Nanobody mutations at a site on a DUF4352 domain-containing protein

A lone arginine, following a glycine and a phenylalanine along one strand, marks the site considered here on a DUF4352 domain-containing protein from Dokdonella. Other strands, loops and a helical stretch complete the surface.

Target sequence: MIAQSLRRVGWRQWVWVVIGLALIVLMRKNMLSYDERLAPLPVHGALEQRVVGRTFAVTVKGFRLARSYKTAGGWVSRQQTLVLKTPGIWMSTVVSLEAFQQPVGAVSARVRAADGSYYTAGASDRPTVKGVNLTGEPVLPGLPQNGAYFFELPPAQLVGAHLEFFTAPHVPGSNDALVDIDLGLDKAKVDELVAKAPDEVSLLP

Starting nanobody (VHH) sequence: DVQLQESGGGLVQAGGSLRLSCAASGSTIDNYDVGWWRQAPGKEREFVARIYGNALTYLADSVKGRFTISIDSAENTLALQMNRLKPEDTAVYYCFAVDIFEYWGQGTQVTVSS

Predicted starting complex, target first:
Amino acid sequence: MIAQSLRRVGWRQWVWVVIGLALIVLMRKNMLSYDERLAPLPVHGALEQRVVGRTFAVTVKGFRLARSYKTAGGWVSRQQTLVLKTPGIWMSTVVSLEAFQQPVGAVSARVRAADGSYYTAGASDRPTVKGVNLTGEPVLPGLPQNGAYFFELPPAQLVGAHLEFFTAPHVPGSNDALVDIDLGLDKAKVDELVAKAPDEVSLLP
Amino acid sequence: DVQLQESGGGLVQAGGSLRLSCAASGSTIDNYDVGWWRQAPGKEREFVARIYGNALTYLADSVKGRFTISIDSAENTLALQMNRLKPEDTAVYYCFAVDIFEYWGQGTQVTVSS
């Protein structure tokens, strides 16, 4: 009698534990499905908005076009300054990066054109601005890391372009750390920005 | 370096107008993405208006149709024309400029009485 009563009470408690665990699993599945539905396009076009990804957040504070940069010559050039020209146009973007609970490896940036072409920041070693370039720099928790990315691309590719941020080369099935920002650029806006782009921007201290 | 100095703030009646000015020195204002932010007491700093590349203007929804942002390249100044002011527009207004570094003015107080 007592042993059966204790066994029955144990079985009833076990049933409730199983139900509770099942509810937790179900809630977790719903949360994951909901997150996956929202992940592909988290932000439409709002510069100055803090965009929260899975492992880091990014705020795009501005972007500028330039026809050339003037920078320090470095080890490759015998001159003390170097003018970086391009057959297309230079674009800089100033951002703030935050890691949440753990350090994040270097956050890469690219421009995704409307036709699907990619223009990755730092694909060459140019321009190099000490203490400013975010390419190749890890992101630490607790303090926002401010800096810039630099892109070289044809001006027409800015029409309908997006600015994307990610922590590693994109791997199949991984959307975990991709942040996508619509720049909101139509042809008329791009033409105006290009027309007003300065001929040379100095990156010298 | 660019230095930014705001002016034109003050006390105004609801429905009135003010024109804020931001004088740039040490560099040409045309070299920067420029704009205005504001901060009301006890609130986070809030975007008001921006000019990208001396060309594209964006305004916050709360001020659209009432505020106008412009650059005067000859005077090296950024302006914010504020019309039909509301008590909710009461804040410290900051001038802001970005090239690859950020530059901020000291702020100017705007107070709109009801």

All structures and outcomes described here were predicted by a model, and none came from an experiment. Residues are numbered sequentially along each chain, without an antibody numbering scheme. Each trial was made from, and compared with, the best design up to that point, called the parent sequence.

Trial 1, I100F in CDR3, was predicted to improve binding. The starting nanobody could not be placed reliably on the target, whereas F100 settled against target V132, A148, F150 and L203. These nonpolar residues from strands and loops form a patch that a broad aromatic ring probably covered better than isoleucine could. The mutation was carried forward.

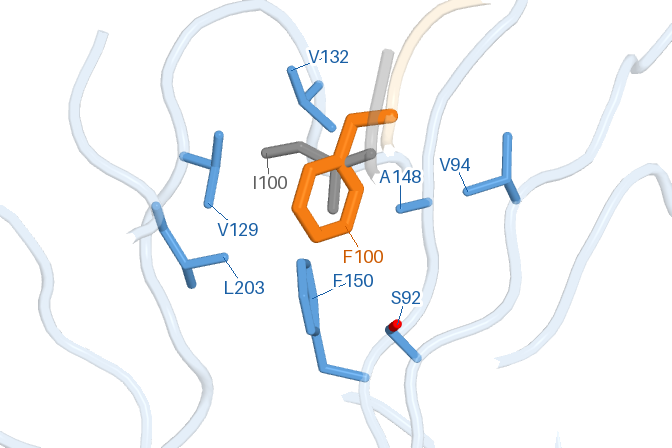
I100F near target V132, A148, F150 and L203, with the old side chain in gray, the new one in orange and target residues in blue. Here and below, any dashes link polar atoms that lie close in one sampled model; the discussion ignores those that don't recur across predictions.

In trial 2, A55G in CDR2 was predicted to impair binding severely and was dropped. Binder A55 had rested on target helix residues E192 and L193, and with glycine no dependable pose emerged. Losing the methyl group may have both removed that packing and made the loop more flexible.

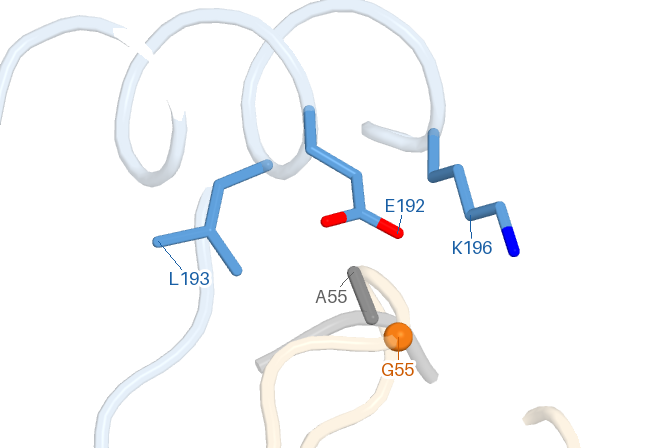
A55G, laid onto the parent sequence's pose, beside target E192, L193 and K196.

Trial 3 combined A55S + F100L, which was predicted to impair binding and was not kept. The more polar S55 retained target E192 but lost L193, while L100 reached only V132 of the target's hydrophobic patch. Both mutations thinned the nonpolar packing, so either could have been responsible.

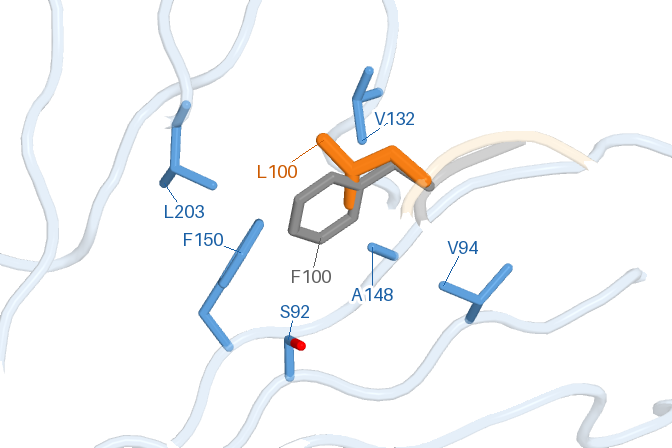
F100L among target V132, A148, F150 and L203.

R50E + N54Q, both in CDR2, came in trial 4 and were predicted to impair binding greatly. Binder R50 had packed against target E48, formed a salt bridge with it and hydrogen-bonded to the backbone of target K61. The backbone of binder N54 had bonded to target K196. The variant lacked a reliable pose and was discarded. Repulsion between the new glutamate and target E48 is a plausible cause, although N54Q may have contributed.

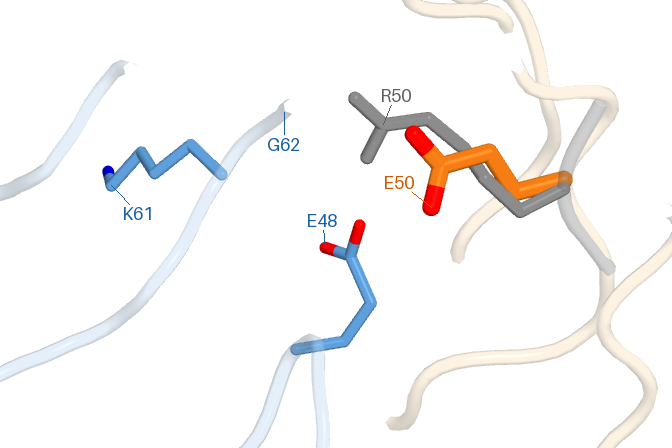
R50E, overlaid on the parent sequence's pose, near target E48, K61 and G62.

Trial 5 tested A55H, which was predicted to impair binding sharply. The contacts of binder A55 with target E192 and L193 gave way to an uncertain placement of the whole nanobody. An imidazole ring may be too bulky so close to the helix, and alanine stayed.

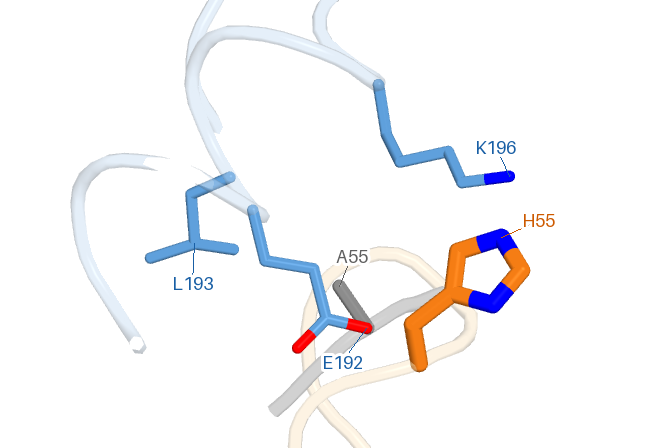
A55H facing target E192, L193 and K196.

With V98L in CDR3, trial 6 was predicted to improve binding. Valine had touched only target V94, whereas leucine also lay against target K61, and binder F100 gained a contact with target S92. The longer side chain probably filled more of the space over the strands, where the hydrocarbon stem of a lysine can serve as a packing surface. L98 joined the parent sequence.

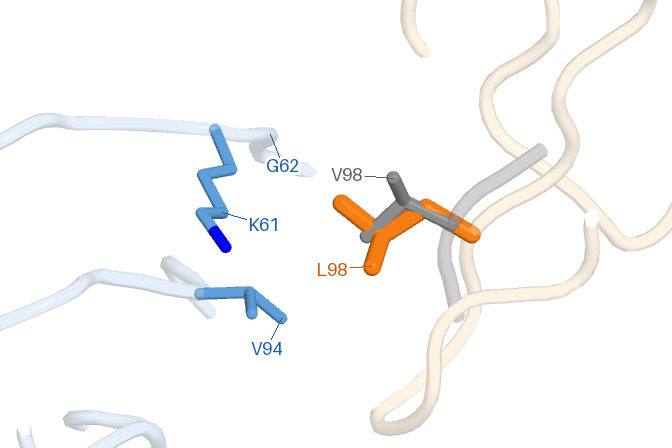
V98L over target K61, G62 and V94.

Trial 7, F101W in CDR3, was predicted to leave binding about the same. Phenylalanine had only grazed target V132, and tryptophan spread over target V129, K130 and V132. The contacts did not explain why this wider coverage brought no benefit. Binder F101 was retained.

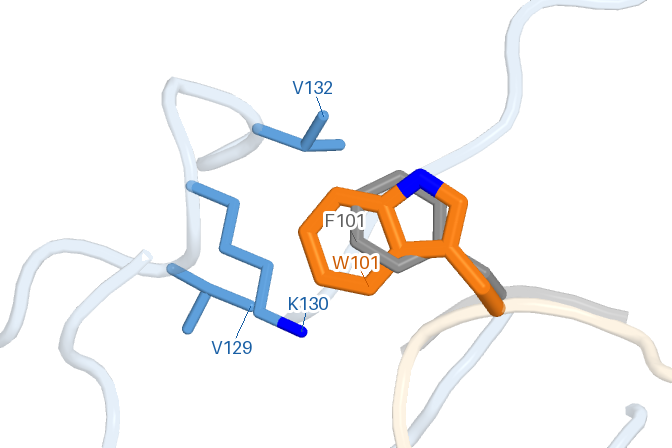
F101W next to target V129, K130 and V132.

The CDR2 pair Y52N + A55M in trial 8 was predicted to impair binding heavily. Binder Y52 had lain across target loop residues L47 and E48 and strand residues G62 and F63, with a hydrogen bond to E48. Asparagine lacks the ring to span that surface, and methionine may have crowded target E192 and L193. The variant gave no trustworthy pose and was set aside, with the share of each mutation unresolved.

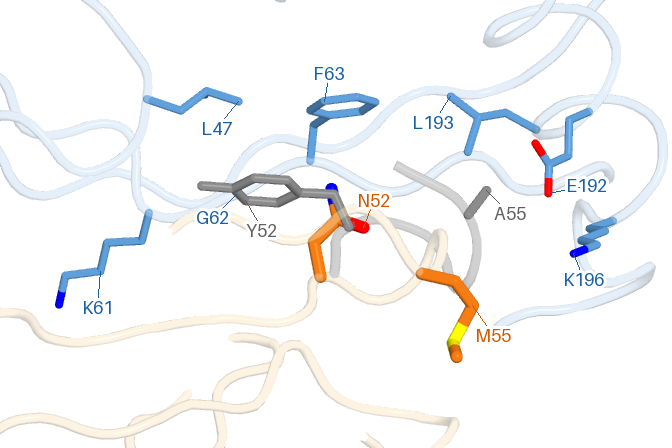
Y52N + A55M with target L47, G62, F63, E192 and L193.

In trial 9, N31D in CDR1 left predicted binding essentially unchanged and was not adopted. Both residues hydrogen-bonded to target R64 through their backbone, which probably explains why adding a negative side chain near the arginine made little difference.

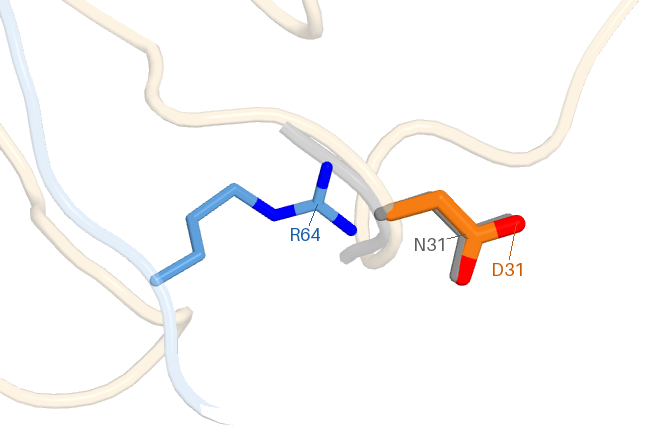
N31D beside target R64.

Trial 10 introduced Y52F + F100I and was predicted to impair binding. F52 preserved the ring packing on target L47, E48, G62 and F63 but, having no hydroxyl, lost the hydrogen bond to E48. I100 held on to target V132 and gave up S92, A148, F150 and L203. The two losses could not be weighed separately, and neither mutation was kept.

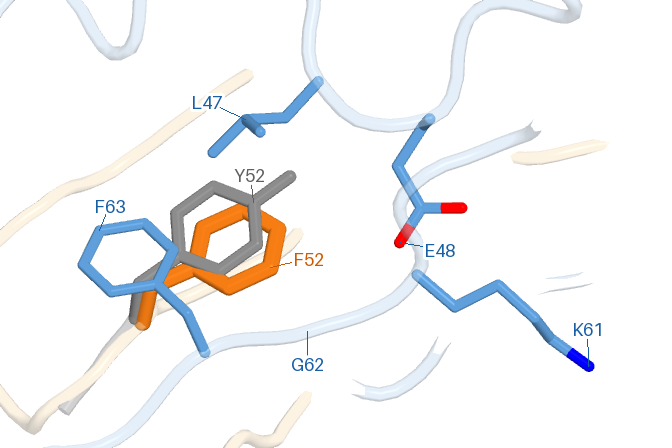
Y52F against target L47, E48, G62 and F63.

Y52S, made alone in trial 11, was predicted to impair binding by a wide margin. Serine merely brushed target L47 and L193, losing the tyrosine's packing and hydrogen bond. Nearby, binder N54 stopped packing against target K196, and binder L56 exchanged target F63 for L193. The tyrosine, which remained, thus appeared both to cover the target and to position the rest of CDR2.

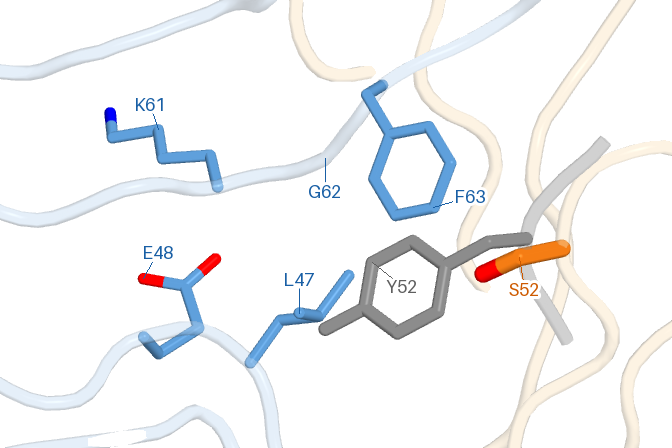
Y52S near target L47, E48, G62 and F63.

Trial 12 paired N31Y + Y52N, a combination predicted to impair binding severely. No reliable pose remained to show either the backbone bond from binder position 31 to target R64 or the contacts of position 52. Removal of the Y52 ring was a likely cause in light of Y52S, though an effect of N31Y could not be excluded. The parent sequence stood.

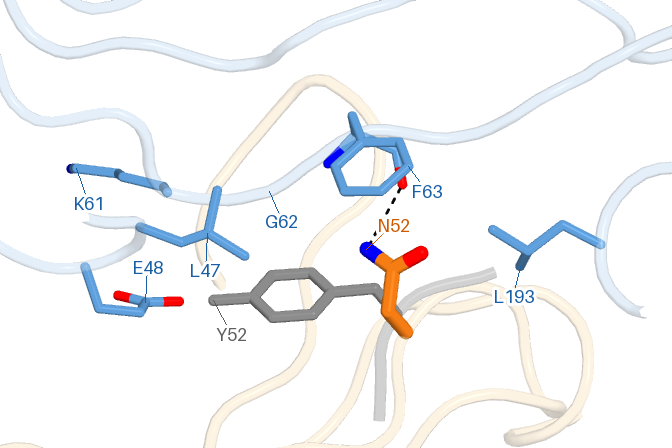
Y52N with target L47, E48, G62, F63 and L193.

In trial 13, Y58I in CDR2 was predicted to improve binding and was carried forward. Tyrosine had leaned on target L47, while isoleucine made no consistent target contact in this variant. The contacts therefore did not account for the gain.

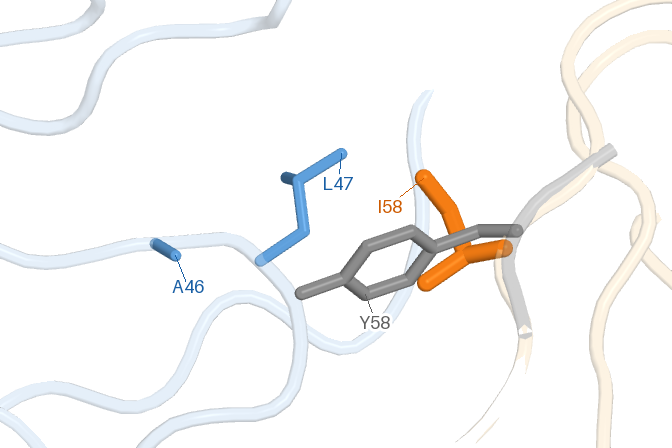
Y58I near target A46 and L47.

D33G in CDR1, the mutation of trial 14, was predicted to impair binding greatly. Aspartate had hydrogen-bonded to the backbone of target F63 and packed against target R64, and glycine held no lasting contact. Binder R50 and Y52 also lost their packing on target E48, and Y52 its hydrogen bond. New contacts from binder G53, A55 and D99 to target K196, K189 and R64, respectively, did not compensate, even though the D99 contact was a salt bridge. Binder D33 probably kept the nanobody aligned on the strand, and it was retained.

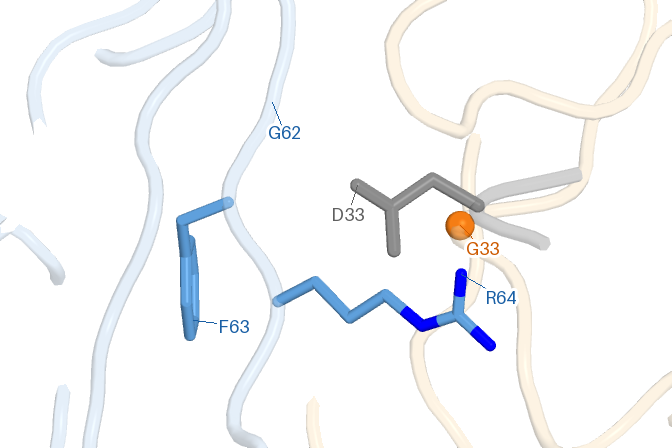
D33G alongside target G62, F63 and R64.

Trial 15 made R50I + N54G, which was predicted to improve binding. I50 still packed against target E48, without the salt bridge or the hydrogen bond to the target K61 backbone. G54 kept the backbone bond to target K196 but no longer packed against it. Isoleucine may have avoided the cost of partly burying a charge, or glycine may have eased the CDR2 turn, but neither was tested alone. Both entered the parent sequence, which suggests that loss of the salt bridge was not enough to explain trial 4.

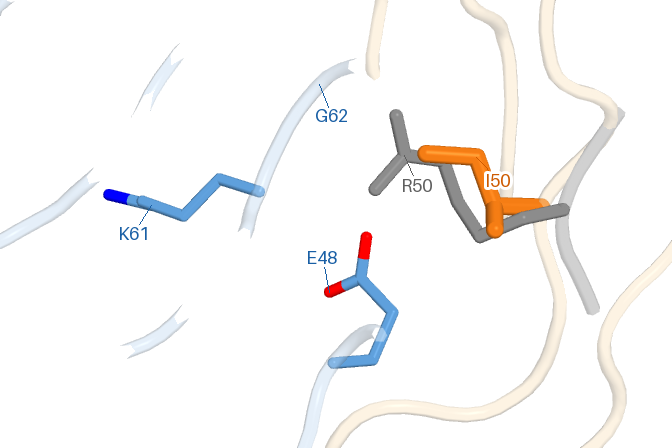
R50I beside target E48, K61 and G62.

L98V + F100V in trial 16 was predicted to impair binding strongly and was rejected. V98 kept target V94 but lost K61, and V100 reached only target F150 and L203. Elsewhere, binder L56 moved from target L185 to F63, and binder I58 lost a contact with target L47 that the parent sequence had by then acquired. Two short side chains probably left the CDR3 side of the interface underfilled.

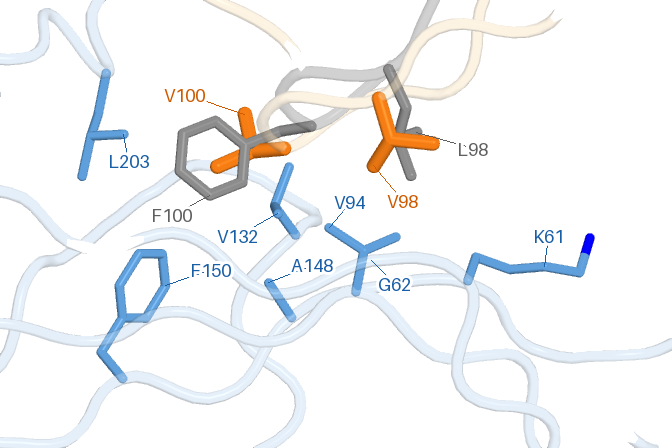
L98V + F100V with target K61, V94, V132, A148, F150 and L203.

Trial 17, D33L + G53D, was predicted to impair binding severely and was not kept. The model could not settle on a pose. Leucine cannot make the side-chain hydrogen bond that binder D33 had offered to the target F63 backbone. Binder G53 had only skimmed target F63, L193 and K196, where a charged side chain might have fitted poorly or strained the turn. Either mutation could have caused the loss.

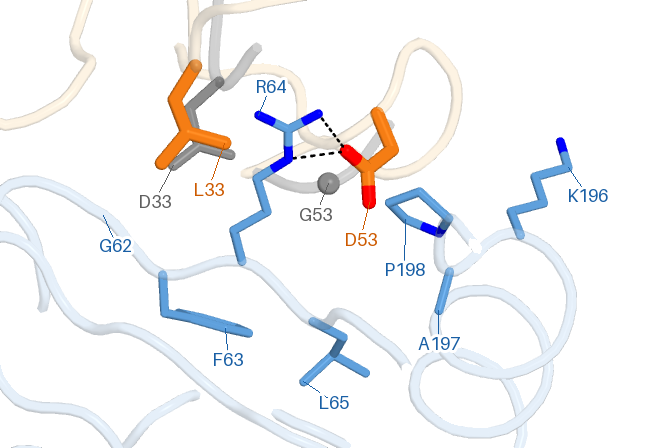
D33L + G53D near target F63, R64, L65 and K196.

The best design overall was that of trial 15, carrying R50I + N54G + Y58I + V98L + I100F. It had a confidently modelled interface and was predicted to bind far better than the starting nanobody.

Final nanobody sequence: DVQLQESGGGLVQAGGSLRLSCAASGSTIDNYDVGWWRQAPGKEREFVAIIYGGALTILADSVKGRFTISIDSAENTLALQMNRLKPEDTAVYYCFALDFFEYWGQGTQVTVSS

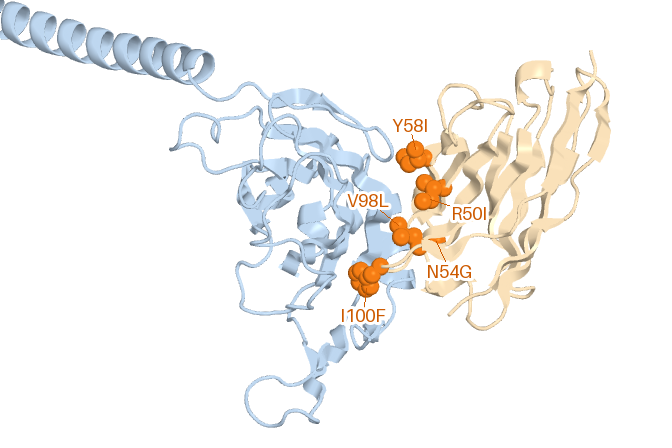
The whole final complex, with the target in pale blue, the binder in pale orange and side chains that differ from the start as orange spheres.

Against this target, the predictions favored two aromatic anchors and one polar anchor on the binder. These were phenylalanine at 100 on target S92, V132, A148, F150 and L203, tyrosine at 52 across target L47, E48, G62 and F63 with a hydrogen bond to E48, and aspartate at 33 bonded to the target F63 backbone. Around them, the preferred binder residues were leucine at 98, long enough to reach target K61 as well as V94, and a small alanine at 55 against the target helix. Isoleucine at 58 was also favored, as was isoleucine at 50 together with glycine at 54. Binder F47 on target E48, binder L56 on target L185 and K189, and a salt bridge from binder E102 to target K61 added to the interface but were never varied.

The predictions disfavored small polar residues at binder position 52, glycine at 33, and glycine or histidine at 55. Variants with an aliphatic residue at 100 also fared worse, as did the paired mutations that placed an acidic residue at 50 or 53. Extra bulk at 101 and a negative charge at 31 offered no predicted advantage.